# Designing a minibinder against 3-dehydroquinate dehydratase

The surface we are covering is an exposed β-strand, the loops at either end of it, and a neighbouring helix. It belongs to 3-dehydroquinate dehydratase from Carnobacterium, and our 63-residue binder starts by laying a strand along that strand and a helix against that helix.

Here is the target: MKIVIINGPNLNFLGTREPEIYGTQTLEEIESKIQKYAETQEVDCSFFQSNSEGELIDRIQQAHMDKADGIVLNPAAYTHYSYAIHDAVKSIMIPTVEVHLSAIHARESFRKESVIASACIGQISGFGPTGYLLAIHALKEVIK

And here is the starting binder: RKYRRLSLSFQKPDKHGIENKKAFELAVKIVKEEYGDDYKLFFSEDDERYYLTLLREYTEDDQ

Structure prediction before any mutation:
């Protein structure tokens, strides 16, 4: 089973930025936890992070070309306005779970909505790094 | 009072042809085992999605 973990803008600054919201772990530490967990679940994970909307779209499309079984997507700020990412996820028909480290519904009003959620089979918010692990479990259940 | 909020939701299978109810139930089971002692769990649904919300009152240690 092949799952692609895609992280959007500024997530490469985790551990420095707003630790009271996002915690103190770096992206590398989070990805190491995900990788170790995925191995126990017989899941082949790959990781990608970009600050560029276009690079995120290209990676989503590449998941289709690579015949990935599932996607875990943390679109970060693009969550609230990227219809282009929404359309990319919808067009490739790969089961996708949207993940947010913090509770998006408890922040500024412009951060309350996801324009991507309707292209995804699920949305997980506020669990910190555990949200990625929950997403992998959900994808395994759906892909069976 | 401020509450720490965790949430998850999954689309109903009839819209996408995918059996997301089992995925939602598995996520609920895992979350209940991990967080159920500290959080109050609230289930809901509408025509499109299943929802789980977890709430816990903030303490000084959560700041």
């Amino acid at each position: 089973m092949k799952i692609v973990i895609i992280n959007g803008p500024n997530l490469n600054f985790l551990g420095t930025r707003e630790p009271e919201i996002y915690g103190t772990q770096t992206l590398e530490e989070i990805e190491s936890k995900i990788q170790k967990y995925a191995e126990t679940q017989e899941v082949d994970c790959s990781f990608f992070q970009s600050n560029s909307e276009g690079e995120l779209i290209d990676r989503i499309q590449q998941a289709h070309m690579d015949k990935a079984d599932g996607i875990v997507l943390n679109p970060a700020a693009y969550t609230h306005y990227s219809y282009a990412i929404h359309d990319a996820v919808k067009s490739i028909m790969i089961p996708t779970v949207e993940v947010h480290l913090s509770a998006i519904h408890a922040r500024e009003s412009f951060r309350k909505e996801s324009v991507i959620a309707s292209a995804c089979i699920g949305q997980i918010s506020g669990f910190g790094p555990t949200g990625y692990l929950l997403a992998i479990h959900a994808l395994k259940e759906v892909i069976k | 009072r401020k509450y720490r909020r965790l949430s998850l939701s999954f689309q109903k299978p009839d819209k996408h042809g995918i059996e997301n109810k089992k995925a939602f139930e598995l996520a609920v089971k895992i979350v209940k085992e991990e967080y159920g002692d500290d959080y109050k769990l609230f289930f809901s649904e509408d025509d499109e999605r299943y929802y789980l919300t977890l709430l816990r009152e903030y303490t000084e240690d959560d700041q």

Residues named up to number 63 are the binder's, and all higher numbers are the target's. Every structure and binding effect here is computed, and only experiments could confirm them.

1. We begin with lysine in place of Leu6, which rests on the target's Gly126 and Phe127, and leucine in place of Ala27, which grazes Leu134. In the model, this pair renders the binder stickier toward the target, and it becomes the running best. Lys6 keeps both contacts and adds a hydrogen bond to the Gly126 backbone, while Leu27 lies against Leu134 and Ala138. The new bond or the fuller packing could be responsible.

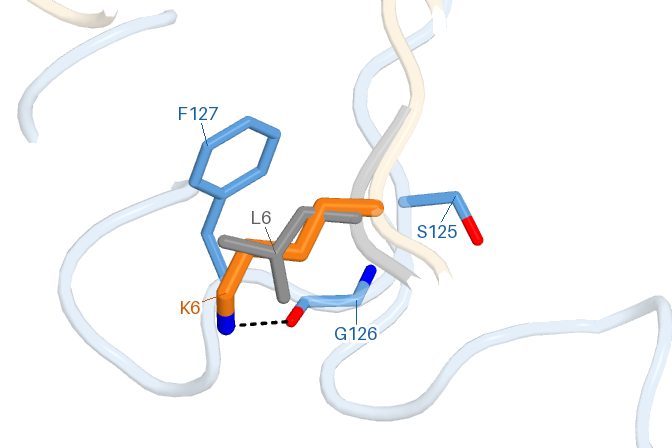
Lysine in place of Leu6 beside target Gly126 and Phe127, with the old side chain gray, the new one orange and target residues blue. Here and below, any dashes link polar atoms that lie close in one sampled model; a bond that most other predictions lack is treated as absent in the text.

2. Next come asparagine in place of Lys32 and glutamate in place of Asp38, helix positions with no lasting hold on the target. What they do to predicted binding is leave it about as is. Neither new residue engages the target, and we keep neither.

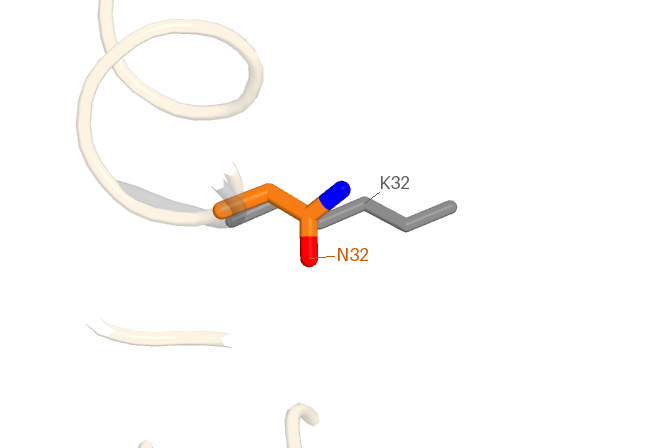
Asparagine in place of Lys32, with no target residue near enough to draw.

3. Now take arginine in place of Lys22, which touches target Glu141, and leucine in place of Ile30, which touches His137. Following these substitutions, the binder is expected to bind about as tightly as the running best, which stays. Arg22 forms a salt bridge with Glu141 and Leu30 also reaches Leu134, so added contacts need not bring a gain.

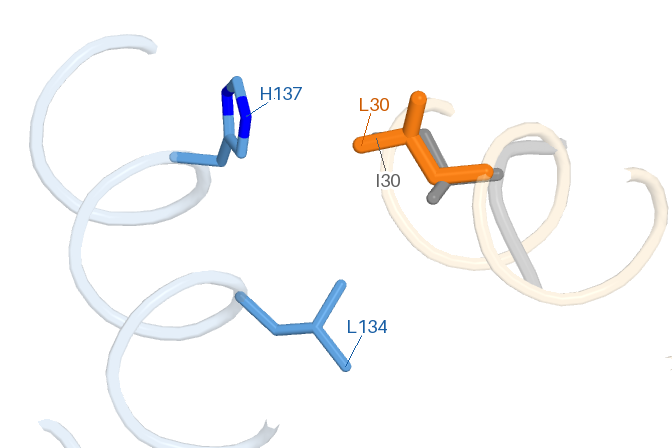
Leucine in place of Ile30, with target Leu134 and His137.

4. We try threonine in place of Ser7, whose backbone pairs with target Ser125, and glutamine in place of Arg49, which brushes the region around Cys120. This renders the modelled binder no more or less sticky, and we move on without it. Thr7 keeps the pairing, as suits a bond that needs only main-chain atoms.

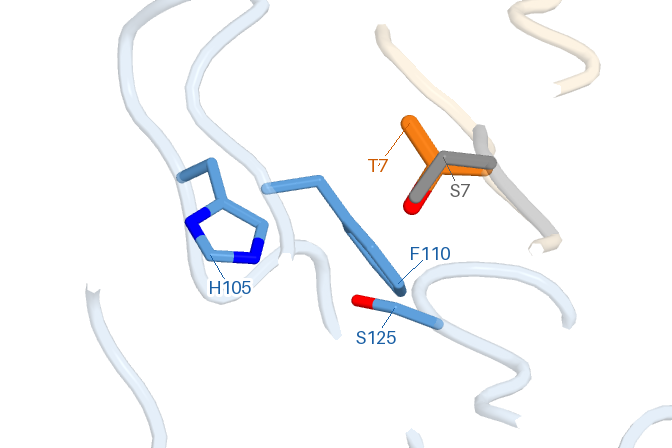
Threonine in place of Ser7, near target His105, Phe110 and Ser125.

5. Here we put methionine in place of Phe10, phenylalanine in place of Ile18 and asparagine in place of Leu27. Phe10 covers target Ile121, Gly122 and Ala138, Leu27 meets Leu134 and Ala138, and Ile18 has no stable partner. What this does to predicted binding is weaken it greatly. The binder shifts, Met10 retains only Ala138, and Asn27 gives up Ala138 while bonding to the Leu134 backbone. Losing an aromatic ring and adding a polar amide probably undermines the hydrophobic centre.

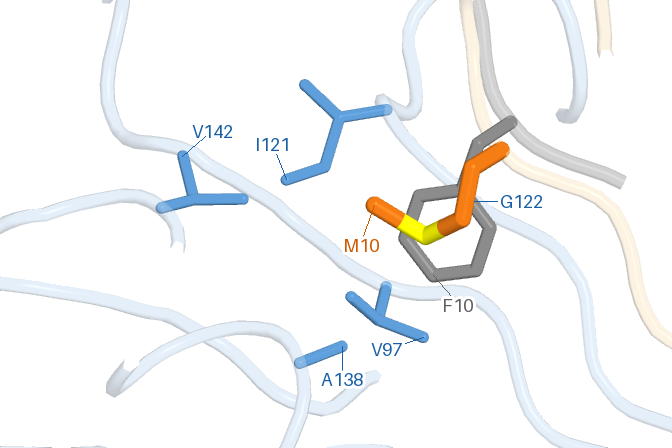
Methionine in place of Phe10, among target Ile121, Gly122 and Ala138.

6. Leucine in place of Ile30, beside target His137, returns with methionine in place of the loosely engaged Arg49. Following both, computed binding roughly matches the running best, so neither stays. Leu30 again adds Leu134 without evident benefit, and Met49 finds no partner.

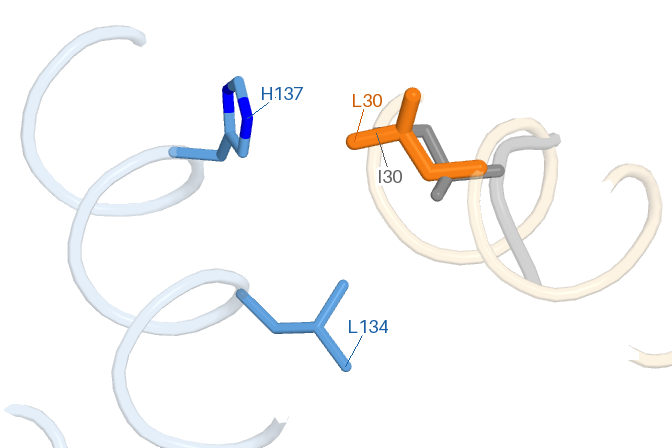
Leucine in place of Ile30, beside target Leu134 and His137.

7. Consider glycine in place of Arg1, isoleucine in place of Leu8 and tyrosine in place of His16. Arg1 is off the interface, Leu8 sits on target Ile124 and Phe127, and His16 skims Ile121. The trio renders the binder stickier in the prediction, and all three go forward. Ile8 keeps the same partners and Tyr16 only grazes Met93, so the contacts explain little. Isoleucine's preference for strands may contribute.

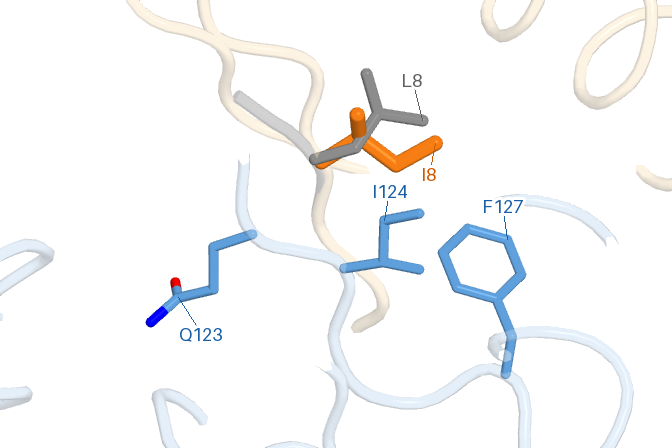
Isoleucine in place of Leu8, with target Gln123, Ile124 and Phe127.

8. We put glycine in place of Asp14, arginine in place of Lys29 and serine in place of Val31. Asp14 skims target Ile121, Lys29 is free, and Val31 touches Phe127 and Leu134. What they do to modelled binding is leave it much the same, and the running best stands. Ser31 merely brushes Phe127 and the others hold nothing, suggesting that valine's contacts here are dispensable.

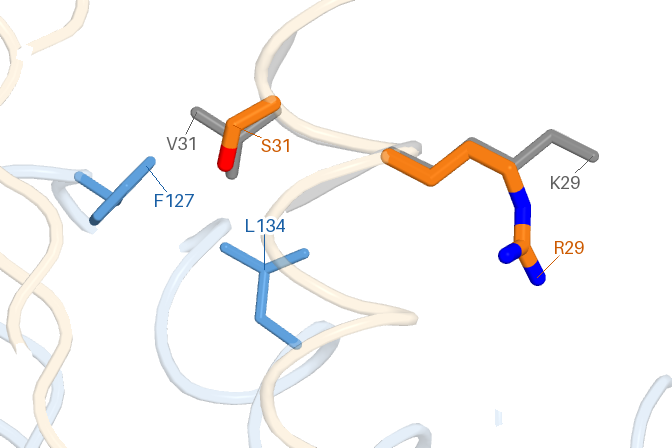
Serine in place of Val31 and arginine in place of Lys29, with target Phe127 and Leu134.

9. Glycine in place of Asp14 now comes with lysine in place of Pro13 and leucine in place of Glu34. Of the old residues, only Asp14 grazes the target, at Ile121. Following these substitutions, the binder is predicted to bind more tightly, and becomes the running best. None of the new residues holds the target, so contacts do not explain the gain.

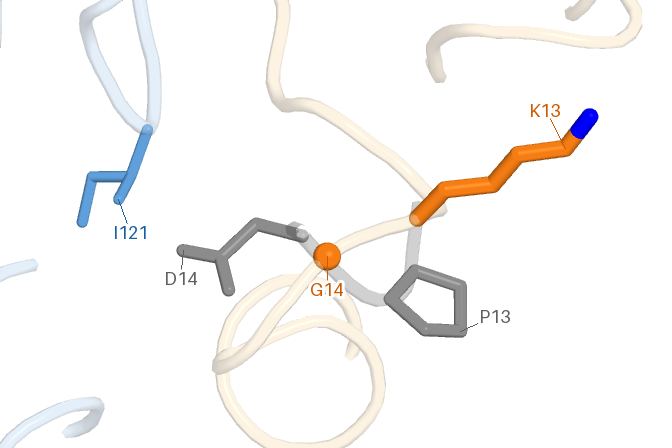
Glycine in place of Asp14 and lysine in place of Pro13, near target Ile121.

10. Next are arginine in place of Lys6, glutamine in place of Ser7 and leucine in place of Ala23. The first two span target Ser125 to Phe127, while Ala23 faces Ala138 and Glu141. In this trial, the substitutions render the modelled binder far less sticky. All three positions keep their partners, but binder Glu19, Lys22 and Leu27 lose Val142, Glu141 and Ile124, respectively. Perhaps the larger Leu23 wedges the helices apart.

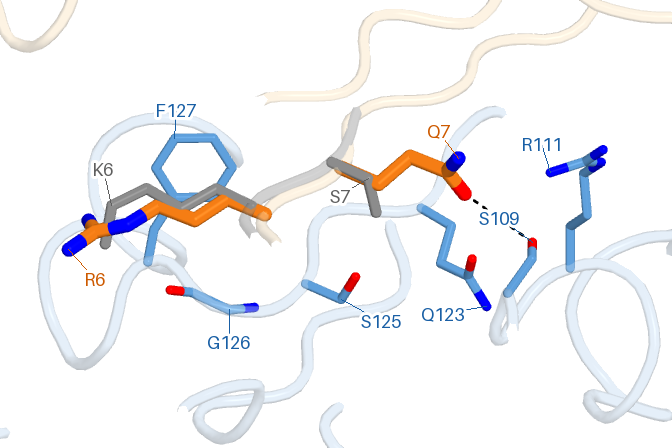
Glutamine in place of Ser7 and arginine in place of Lys6, along target Ser125, Gly126 and Phe127.

11. We try lysine in place of Arg4, tyrosine in place of Lys6 and valine in place of Ile8. Arg4 is free, Lys6 bonds to target Gly126, and Ile8 covers Ile124 and Phe127. What this does to computed binding is weaken it. Tyr6 stays in contact but lacks the hydrogen bond, and Val8 meets the same partners with less hydrophobic surface. Either could account for the loss.

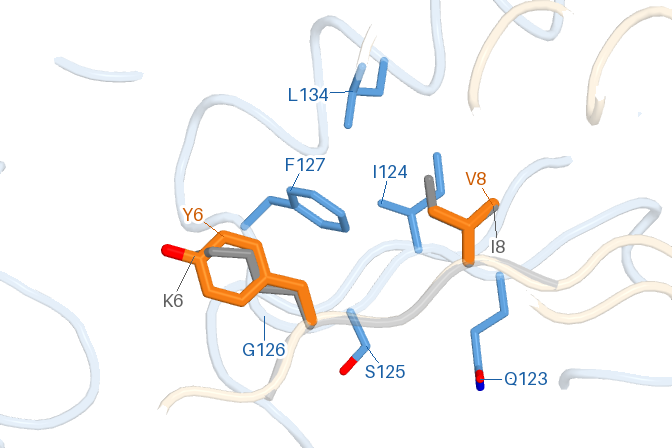
Tyrosine in place of Lys6 and valine in place of Ile8, with target Ile124, Gly126 and Phe127.

12. Now we have glutamine in place of the free Arg4, aspartate in place of Ile8 and phenylalanine in place of Leu54. Ile8 and Leu54 share target Phe127, and Ile8 also meets Ile124. Following these substitutions, the binder is expected to bind far less tightly. It repositions, with Phe54 pairing to the Ser125 backbone while Asp8 and Lys6 lose their partners. A charge facing a hydrophobic patch is the likeliest cause.

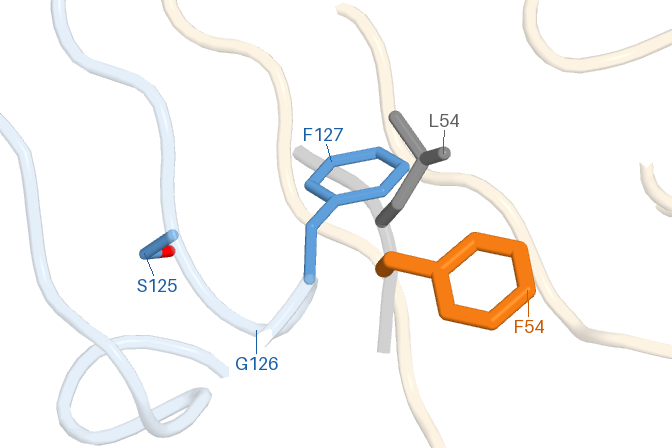
Phenylalanine in place of Leu54 by target Ser125, Gly126 and Phe127, with the old binder overlaid on the new pose.

13. Take asparagine in place of Gln11, which bonds to the backbones of target Ser118, Cys120 and Ile121, and alanine in place of Tyr51, which leans on Arg111. The pair renders the binder about equally sticky in the model, and is set aside. The Ser118 bond and Arg111 contact disappear, but binder Tyr16 and Asn20 engage Ile121, possibly compensating.

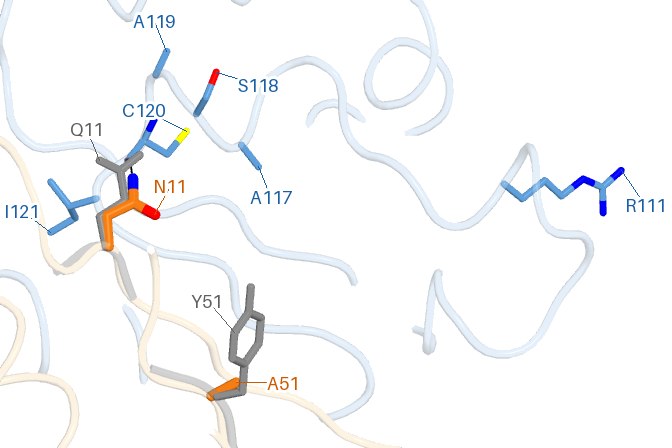
Asparagine in place of Gln11 and alanine in place of Tyr51, with target Arg111, Ser118, Cys120 and Ile121.

14. We put arginine in place of Tyr16, glycine in place of Asn20 and leucine in place of Ala23. Tyr16 by now rests on target Pro95 and Val142, Asn20 skims Ile121 and Val142, and Ala23 meets Ala138 and Glu141. What this does to predicted binding is weaken it. Arg16 moves to Met93, Gly20 holds nothing, and Leu23 trades Ala138 for Val142. The helix contacts lost in trial 10 vanish again, adding to the suspicion about bulk at position 23.

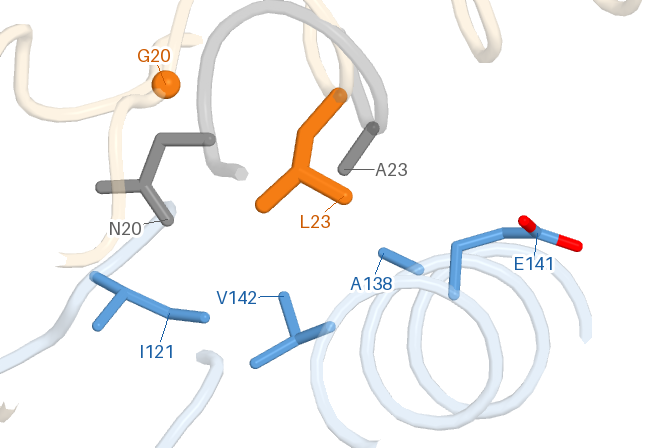
Leucine in place of Ala23 and glycine in place of Asn20, facing target Ala138, Glu141 and Val142.

15. Next come histidine in place of Tyr16, on target Pro95 and Val142, and glutamine in place of Asn20, near Ile121. Following these, the modelled binder holds about as tightly as the running best, which remains. His16 keeps only Val142 while Gln20 settles against Ile121, perhaps an even exchange.

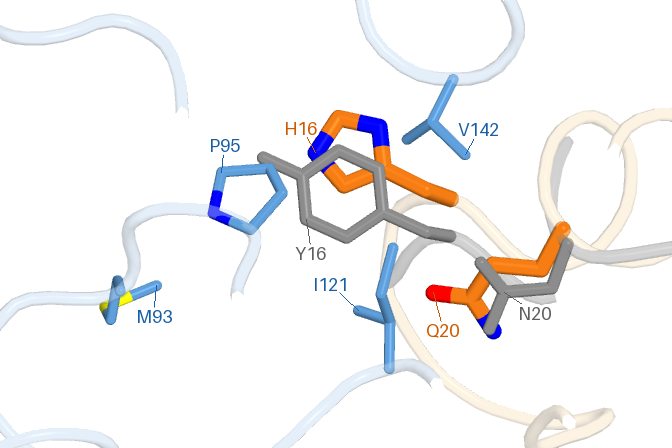
Histidine in place of Tyr16 and glutamine in place of Asn20, with target Pro95, Ile121 and Val142.

16. We combine arginine in place of Lys6, asparagine in place of Ser7 and histidine in place of Tyr16. The old strand residues span target Ser125 to Phe127, and Tyr16 covers Pro95 and Val142. This renders the binder no more or less sticky by prediction, and nothing is kept. Arg6 lacks the Gly126 bond, Asn7 stays paired, and His16 moves to Met93. New bonds from binder Lys15 to the Val89 and Ile92 backbones may offset the losses.

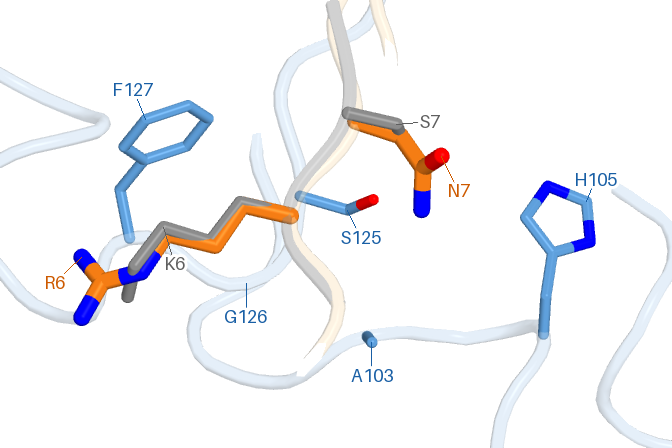
Asparagine in place of Ser7 and arginine in place of Lys6, beside target Ser125, Gly126 and Phe127.

17. Consider tryptophan in place of Lys6, glutamate in place of Asn20 and isoleucine in place of Ala23. Lys6 lies on target Gly126 and Phe127, Asn20 brushes Ile121 and Val142, and Ala23 meets Ala138 and Glu141. What they do to computed binding is weaken it sharply. Trp6 preserves lysine's contacts, Glu20 is unengaged, and Ile23 adds Val142. Yet Glu19, Lys22 and Leu27 lose the same partners as before, again suggesting crowding at position 23.

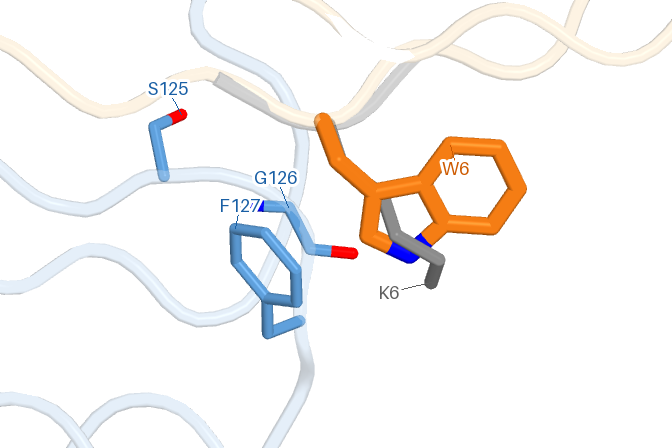
Tryptophan in place of Lys6, with target Ser125, Gly126 and Phe127.

18. We try serine in place of Arg5, histidine in place of Lys6 and leucine in place of Val31. Arg5 skims target Ala103, His105 and Gly126, Lys6 holds Gly126 and Phe127, and Val31 touches Phe127 and Leu134. Following these substitutions, the binder is predicted to bind less tightly. His6 and Leu31 keep their partners, though Ser5 no longer reaches His105 and binder Ile30 loses Leu134. These small differences leave the cause unclear.

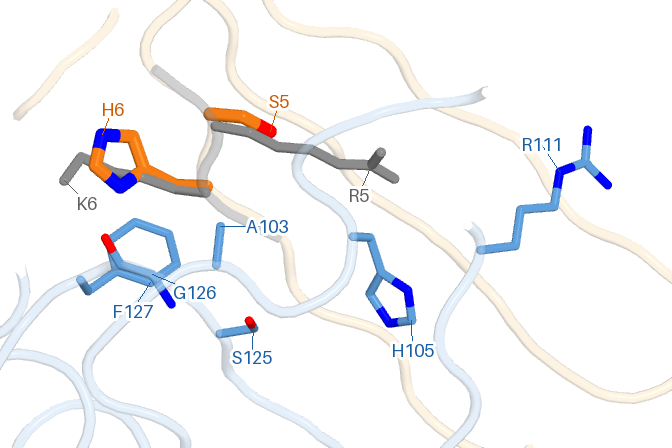
Histidine in place of Lys6 and serine in place of Arg5, near target Ala103, His105, Gly126 and Phe127.

19. Here we put histidine in place of Gln11, lysine in place of Leu27 and leucine in place of Arg49. Gln11 bonds to target Ser118, Cys120 and Ile121, Leu27 sits among Ile124, Leu134 and Ala138, and Arg49 makes only glancing contacts. This renders the modelled binder far less sticky. His11 exchanges the Ser118 and Cys120 bonds for one to Arg111, which Leu49 also touches, and Lys27 bonds to His137 but leaves Ile124. Placing a charge in that hydrophobic site is plausibly costly.

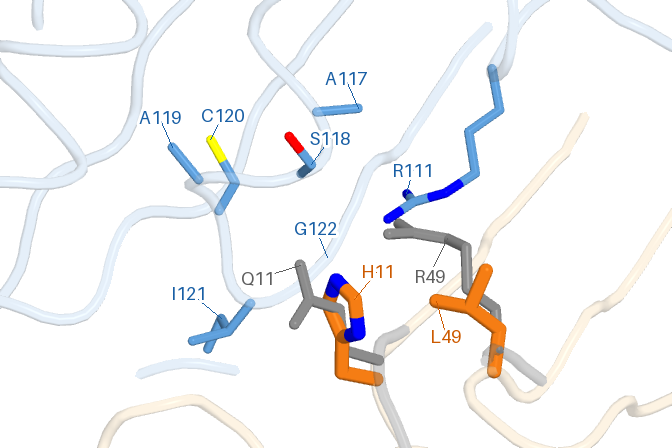
Histidine in place of Gln11 and leucine in place of Arg49, with target Arg111, Ser118, Cys120 and Ile121.

The best design overall comes from trial 9 and is predicted to bind far better than the start, with a confidently modelled interface. It carries Lys6 and Leu27 from trial 1, Gly1, Ile8 and Tyr16 from trial 7, and Lys13, Gly14 and Leu34 from trial 9.

Here is its sequence: GKYRRKSISFQKKGKYGIENKKAFELLVKIVKELYGDDYKLFFSEDDERYYLTLLREYTEDDQ

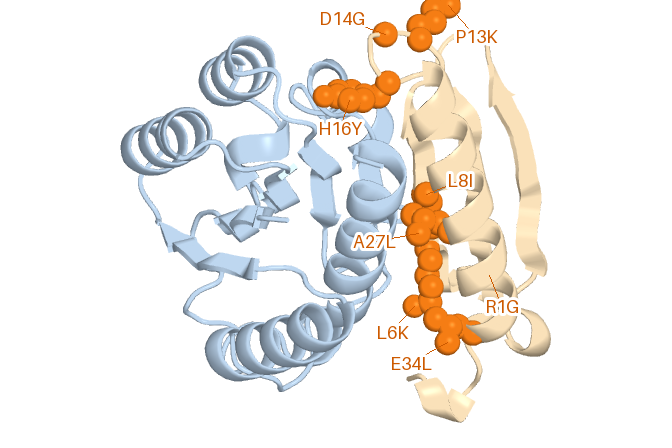
The final complex, with the target pale blue, the binder pale orange and side chains that differ from the start as orange spheres.

So what does this target want? The predictions favor a binder strand whose positions 7, 9 and 11 pair through the backbone with target Ser125, Gln123 and Ile121. Along it they favor lysine at 6, reaching Gly126, and an amide side chain at 11, reaching Cys120. The centre is hydrophobic, with Ile8, Phe10 and Leu27 covering target Ile121, Ile124, Phe127, Leu134 and Ala138, and a small alanine at 23 lets the helices sit close. Positions 30, 31 and 49 appear more forgiving.

The predictions argue against bulk at 23, charge at 8, a polar or charged residue at 27, and giving up the ring at 10. Because the substitutions always come in groups, each preference is an inference, and the one for a small residue at 23 has the most repeated support.